Biochemist: The target is succinate dehydrogenase assembly factor 2 from Rudaea sp., possibly just one domain of it: MRELDQLLGWWLDARYERAGTEAKAAFAELLEQPDPELWHWLQGHGAPSDVRWRAVIDEIRTRDHV

The starting binder is a 124-residue nanobody: QVQLVESGGGLVQAGGSLRLSCAASRRISSFFKMAWFRQAPGKEREFVAKIDMVRGTTTYGDSVKGRFTISRDKGKNTVYLQMDSLKPEDTAVYYCAAALTRSSGFYPEEYDYWGQGTQVTVSS

How does it sit on the target?

Structural biologist: Every structure and outcome here is a computational prediction, not a measurement. Numbering runs sequentially along each chain, without an antibody scheme.

The nanobody covers a mostly helical surface. In CDR1, Arg27 forms salt bridges with target Asp13 and Glu17, Ser29 hydrogen-bonds to that glutamate, and Ser30 rests on that aspartate. Binder Phe32 lies against target Leu8, Gly9, Leu12 and Leu31. In CDR2, Val54 meets target Tyr16, Phe27, Ala28 and Leu31, while Arg55 pairs with target Glu32. In CDR3, Thr101 touches target Asp5, and Arg102 bridges target Asp5 and Asp35 while lying along Leu8 and Leu31.

Biochemist: Does S30N make this nanobody a better or a worse binder?

Structural biologist: A worse one, by prediction. Asparagine rests on target Asp13 as serine did. Binder Ser29 even gains a hydrogen bond to that aspartate, and Val54 a contact with target Leu12, so the contacts don't explain the decline.

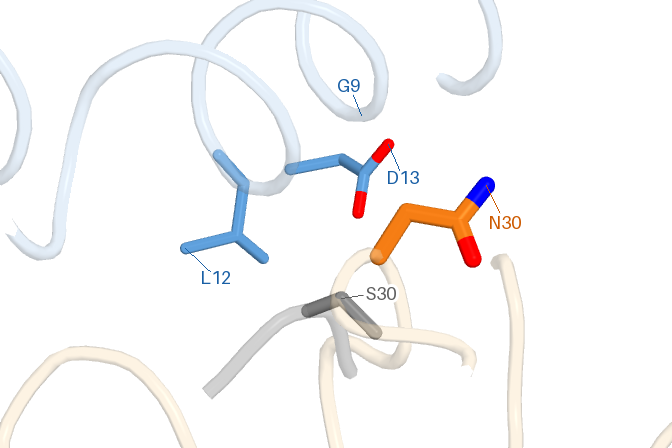
S30N near target Gly9, Leu12 and Asp13, with the old side chain gray, the new one orange and target residues blue. Dashes in these pictures mark polar contacts in a single prediction; the text follows the consensus of the predictions, so the two can differ.

Biochemist: After S30F, how well does it bind?

Structural biologist: Less well than the parent sequence, the prediction says, and with no reliable placement. A bulky ring may fit poorly where the small serine met target Asp13.

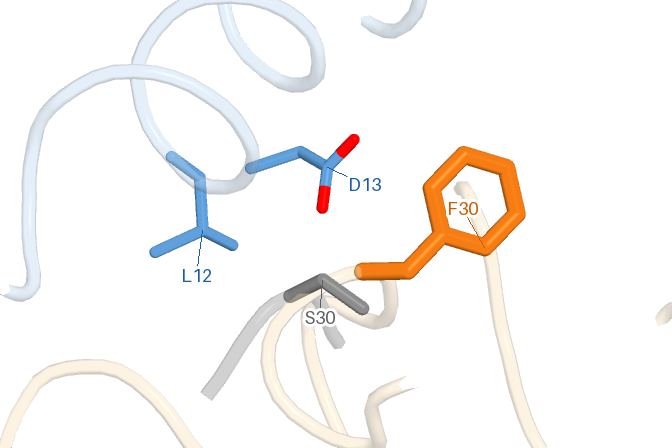
S30F near target Leu12 and Asp13.

Biochemist: If I drop the mutant with R27S, F31G and F32Y, do I miss a better binder?

Structural biologist: No, predicted binding falls sharply, and the pose is uncertain. The mutant removes the arginine paired with target Asp13 and Glu17, deletes a ring that grazed Leu12, and adds a hydroxyl at the leucine patch. Any of these could contribute.

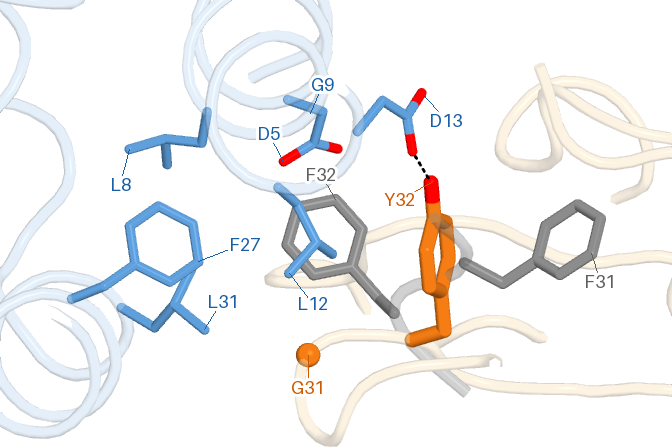
F32Y and F31G with target Leu8, Gly9, Leu12 and Leu31.

Biochemist: Would you tag T101V as better, worse or a tie?

Structural biologist: Worse, as computed. Valine keeps threonine's contact with target Asp5, and binder Arg102 adds packing there. Replacing a hydroxyl with a methyl may be unfavorable beside a carboxylate.

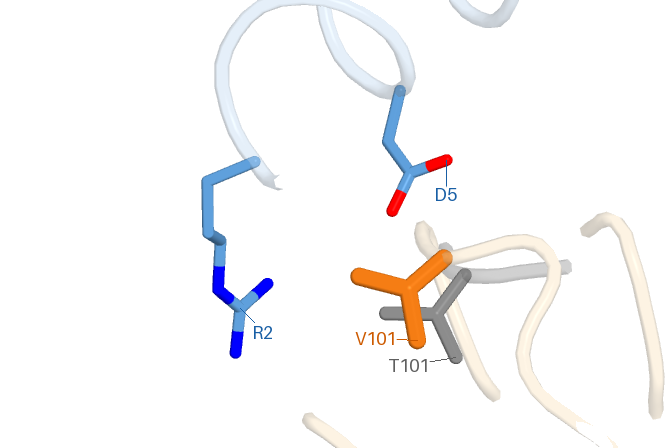
T101V near target Arg2 and Asp5.

Biochemist: Is combining R27N, F32D and R102Y beneficial, detrimental or neutral?

Structural biologist: Strongly detrimental in the model, which finds no convincing complex. The arginines serving target Asp13, Glu17, Asp5 and Asp35 disappear, and a negative charge replaces the ring among the target's leucines. Their effects can't be separated.

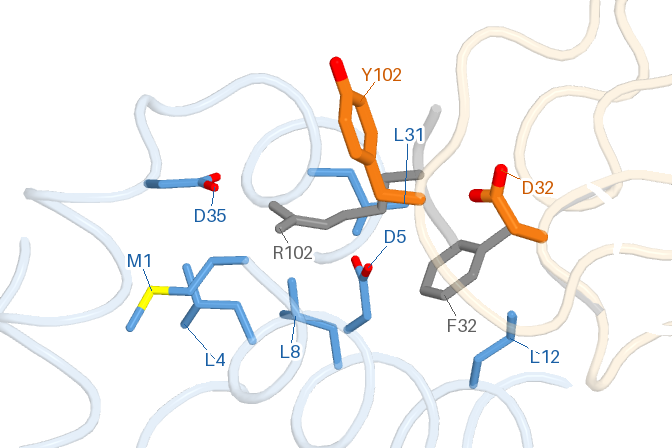
R102Y and F32D laid onto the earlier design's pose, with target Asp5, Leu8, Leu12, Leu31 and Asp35.

Biochemist: Does F32L tighten or loosen the modelled complex?

Structural biologist: It loosens it greatly, leaving no trustworthy predicted pose. Leucine is still hydrophobic, so I infer that covering target Leu8, Gly9, Leu12 and Leu31 takes a broad, flat ring. Glycine, lacking a side chain, leaves room for one against a helix.

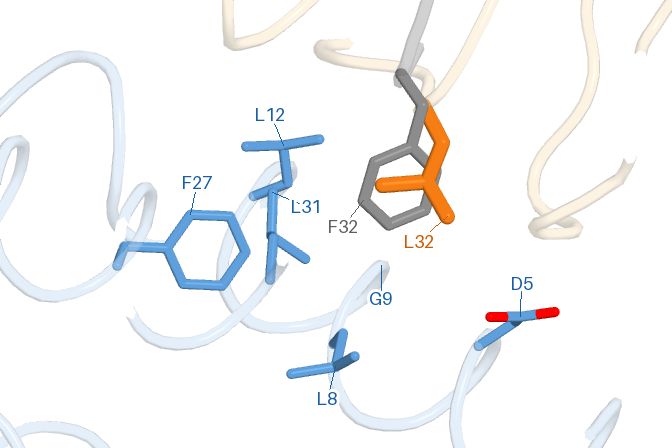
F32L with target Leu8, Gly9, Leu12 and Leu31.

Biochemist: And does F32I give a better or a worse binder?

Structural biologist: A far worse one is predicted, again without a settled pose. Isoleucine branches near the backbone and, like leucine, probably can't reproduce the ring's fit on that patch.

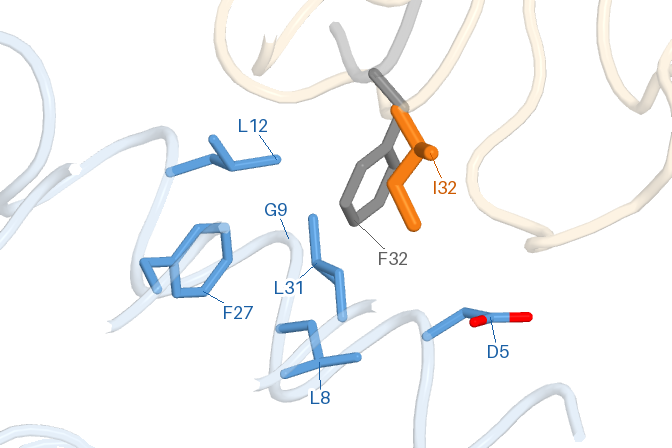
F32I with target Leu8, Gly9, Leu12 and Leu31.

Biochemist: How well does it bind after V54F, L100P and T101R?

Structural biologist: Much less well, by prediction, and the new contacts can't be read reliably. Phenylalanine might crowd valine's site among target Tyr16, Phe27, Ala28 and Leu31. But proline and arginine also alter CDR3 beside target Asp5, so no single substitution takes the blame.

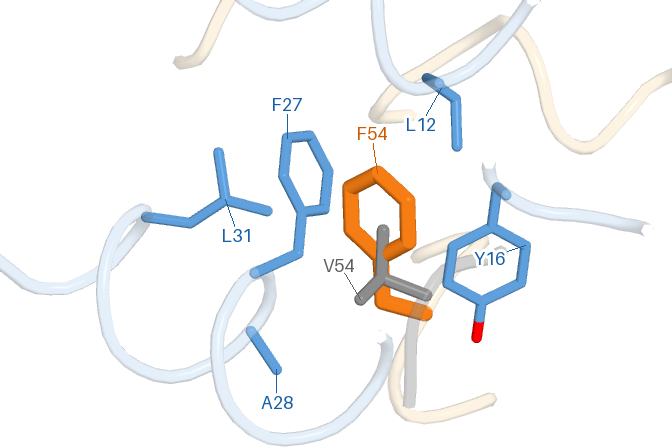
V54F with target Tyr16, Phe27, Ala28 and Leu31.

Biochemist: Would skipping R102H mean missing a better binder?

Structural biologist: No, computed binding drops steeply, with no dependable placement. Histidine is shorter and mostly uncharged, so it probably can't link target Asp5 and Asp35 while lying along Leu8 and Leu31 as arginine does.

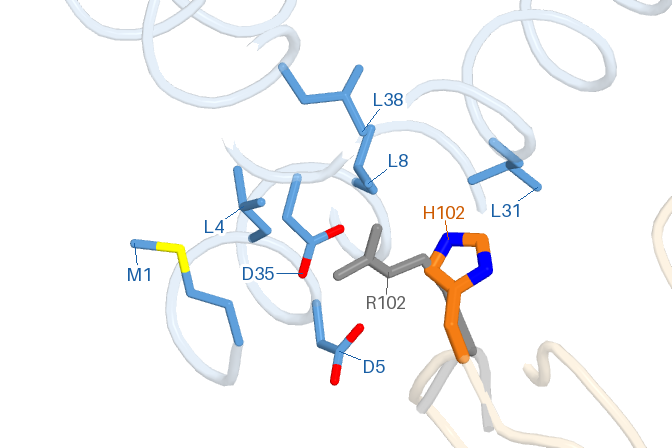
R102H laid onto the earlier design's pose, with target Asp5, Leu8, Leu31 and Asp35.

Biochemist: Better, worse or a tie for R55G?

Structural biologist: Better in the prediction, so this mutant becomes the parent sequence. The salt bridge to target Glu32 goes, and the backbone hydrogen bond to target Tyr16 moves from binder Val54 to Gly55. Glycine's flexibility may let CDR2 settle more comfortably, and that salt bridge appears dispensable.

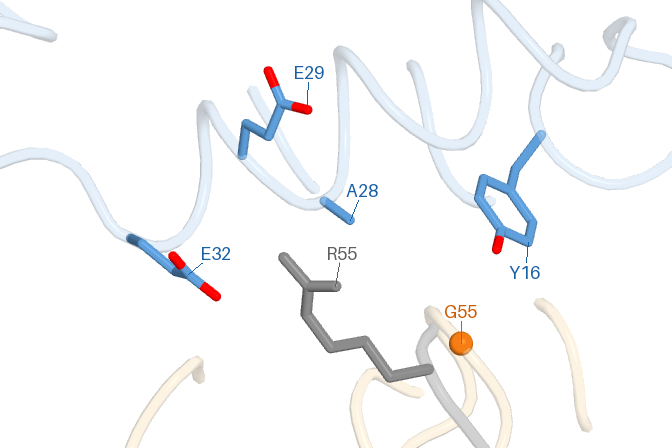
R55G with target Tyr16, Ala28, Glu29 and Glu32.

Biochemist: Which label fits R27P, F31R and R102N together: beneficial, detrimental or neutral?

Structural biologist: Heavily detrimental, as modelled, with the pose unresolved. The arginines that paired with target Asp13, Glu17, Asp5 and Asp35 are gone, and a charge replaces the ring grazing target Leu12. Losing the salt bridges is a plausible cause, though not isolated here.

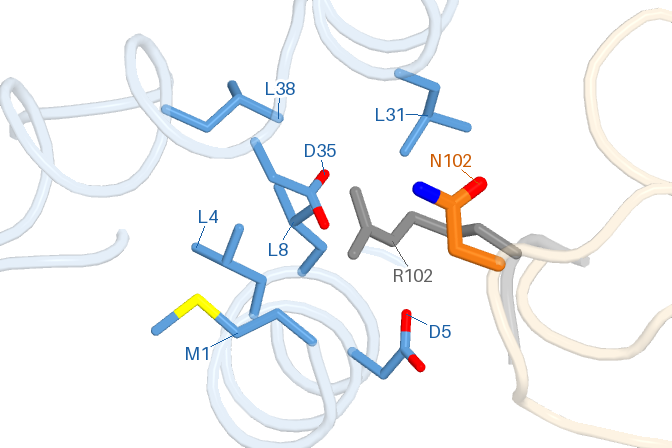
R102N laid onto the earlier design's pose, with target Asp5, Leu8, Leu31 and Asp35.

Biochemist: Do F31V, G55Q and R102G together tighten or loosen the complex?

Structural biologist: They loosen the modelled complex greatly, and no clear arrangement emerges. Binder Phe31 only brushed target Leu12, whereas Gly55 bonded to target Tyr16 and Arg102 held target Asp5 and Asp35. I suspect the missing arginine most, but all three change at once.

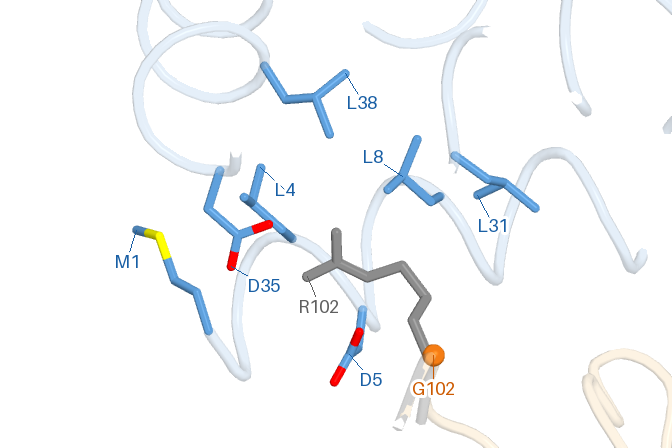
R102G laid onto the earlier design's pose, with target Asp5, Leu8, Leu31 and Asp35.

Biochemist: Does M53I make a better or a worse binder?

Structural biologist: Neither; predicted binding is comparable, and the parent sequence stays. Isoleucine, like methionine, hardly reaches target Tyr16. Elsewhere, binder Ser30 trades packing against target Asp13 for a hydrogen bond.

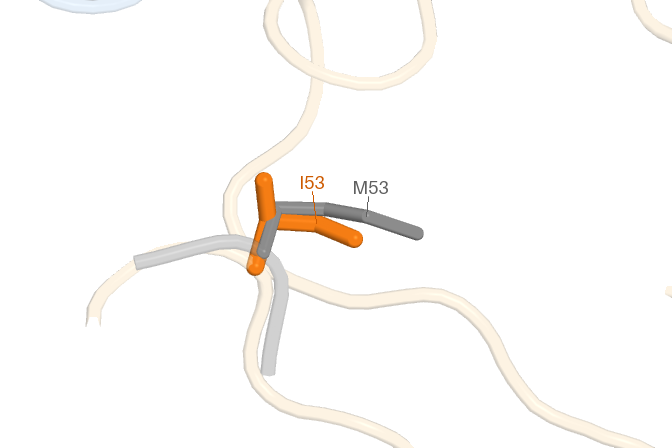
M53I, with no target residue close enough to be drawn.

Biochemist: How well does it bind after M53T?

Structural biologist: Better than before, by prediction, and the substitution joins R55G in the parent sequence. Threonine sits against target Tyr16, which methionine only skimmed. Isoleucine is also branched and didn't help, so threonine's smaller size or its hydroxyl may be what matters.

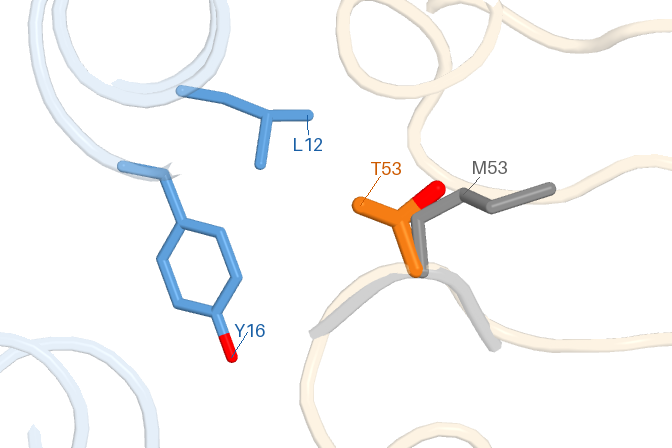
M53T near target Leu12 and Tyr16.

Biochemist: If I drop the mutant with A99S, T101S and S104R, do I miss a better binder?

Structural biologist: Yes, keep it; it is predicted to bind better, and all three substitutions enter the parent sequence. Binder positions 99 and 104 make no steady target contact before or after, and Ser101 touches target Asp5 more lightly than threonine did. The contacts don't explain the gain, and no one substitution can take the credit.

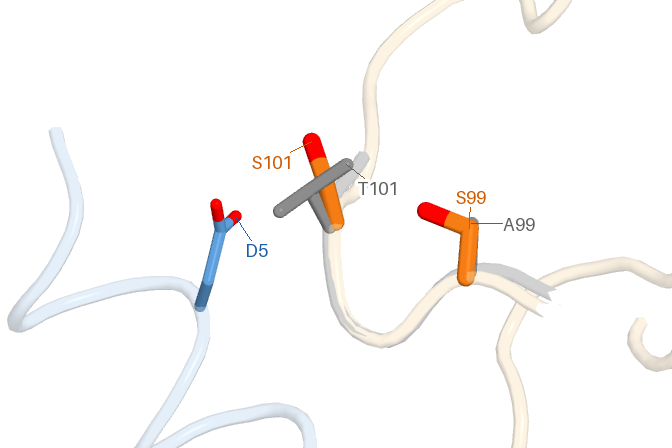
T101S and A99S with target Asp5.

Biochemist: How would you tag L100P alone: better, worse or a tie?

Structural biologist: Worse, as computed. Both residues merely graze target Asp5. Binder Phe32 gains contact with target Phe27, but Ser29 loses its hydrogen bond to target Glu17. Proline's constrained backbone may shift how the nanobody sits.

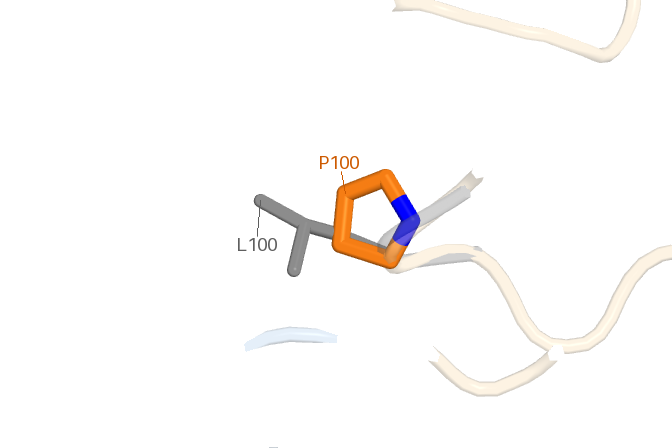
L100P, with no target residue close enough to be drawn.

Biochemist: Is R102T beneficial, detrimental or neutral?

Structural biologist: Severely detrimental in the prediction, with no credible pose. In this parent sequence, Arg102 forms salt bridges with target Asp5 and Asp35, hydrogen-bonds to the backbone of target Met1, and lies against Leu4, Leu8 and Leu31. Its own backbone also bonds to target Asp5. A short, neutral threonine presumably can't span that site.

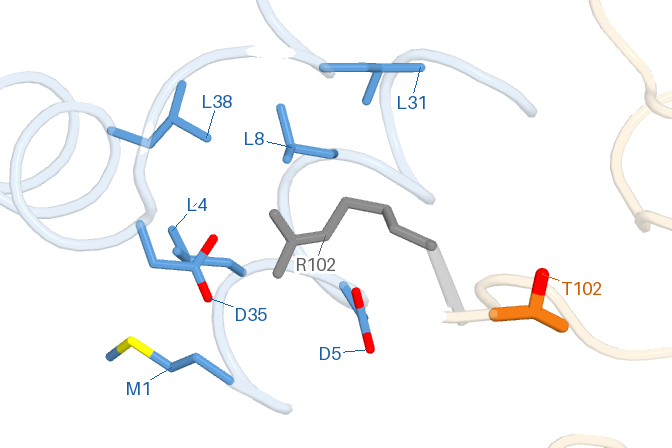
R102T laid onto the earlier design's pose, with target Met1, Leu4, Asp5, Leu8, Leu31 and Asp35.

Biochemist: In the current parent sequence, does F32L tighten or loosen the complex?

Structural biologist: It loosens the modelled complex greatly, and placement is again uncertain. The gains elsewhere apparently don't compensate for taking the ring off target Leu8, Gly9, Leu12 and Leu31.

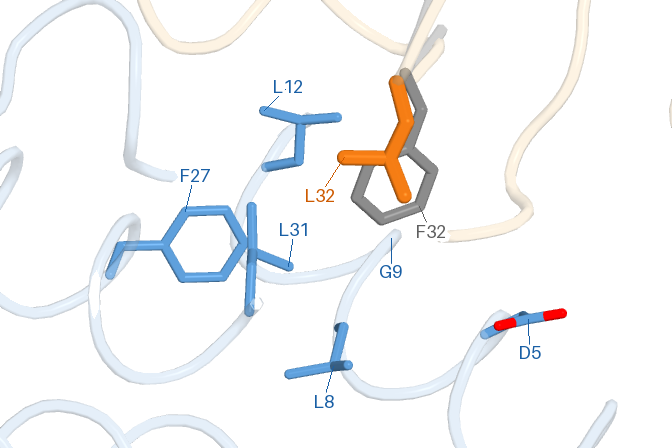
F32L with target Leu8, Gly9, Leu12 and Leu31.

Biochemist: Do G55W, L100E and R102M give a better or a worse binder?

Structural biologist: A far worse one by prediction, with no reliable pose. Tryptophan adds bulk where glycine bonded to target Tyr16, and glutamate brings a like charge near target Asp5. Methionine could mimic arginine's hydrocarbon stretch but not its salt bridges. Each is a possible cause.

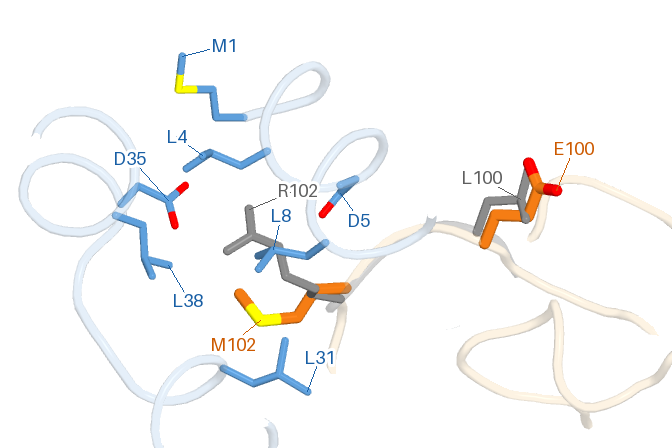
R102M and L100E laid onto the earlier design's pose, with target Asp5, Leu8, Leu31 and Asp35.

Biochemist: Which design comes out best overall?

Structural biologist: The one carrying M53T, R55G, A99S, T101S and S104R. It is predicted to bind far better than the starting design, and its interface is modelled with confidence.

Its sequence is: QVQLVESGGGLVQAGGSLRLSCAASRRISSFFKMAWFRQAPGKEREFVAKIDTVGGTTTYGDSVKGRFTISRDKGKNTVYLQMDSLKPEDTAVYYCAASLSRSRGFYPEEYDYWGQGTQVTVSS

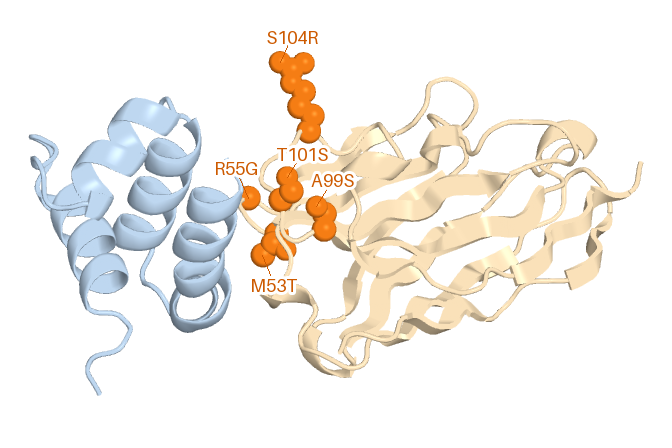
The whole final complex, with the target pale blue, the binder pale orange and side chains that differ from the start as orange spheres.

Biochemist: So what does this target want from a binder?

Structural biologist: The predictions favor two anchors. One is phenylalanine at binder position 32, over target Leu8, Gly9, Leu12 and Leu31. The other is arginine at 102, stretching along the target's leucines and pairing with its Asp5 and Asp35. Every single substitution tried at either position costs a great deal.

Around them, the favored design keeps Arg27, Ser29 and Ser30 against target Asp13 and Glu17, and Val54 on the hydrophobic patch by target Phe27, though positions 27, 29 and 54 are never varied alone. Near target Tyr16, the predictions prefer small residues, threonine at binder position 53 and glycine at 55. In CDR3, they favor Ser99, Ser101 and Arg104 as a set.

They argue against leucine or isoleucine at 32, shorter neutral residues at 102, larger residues at 30, proline at 100 and valine at 101.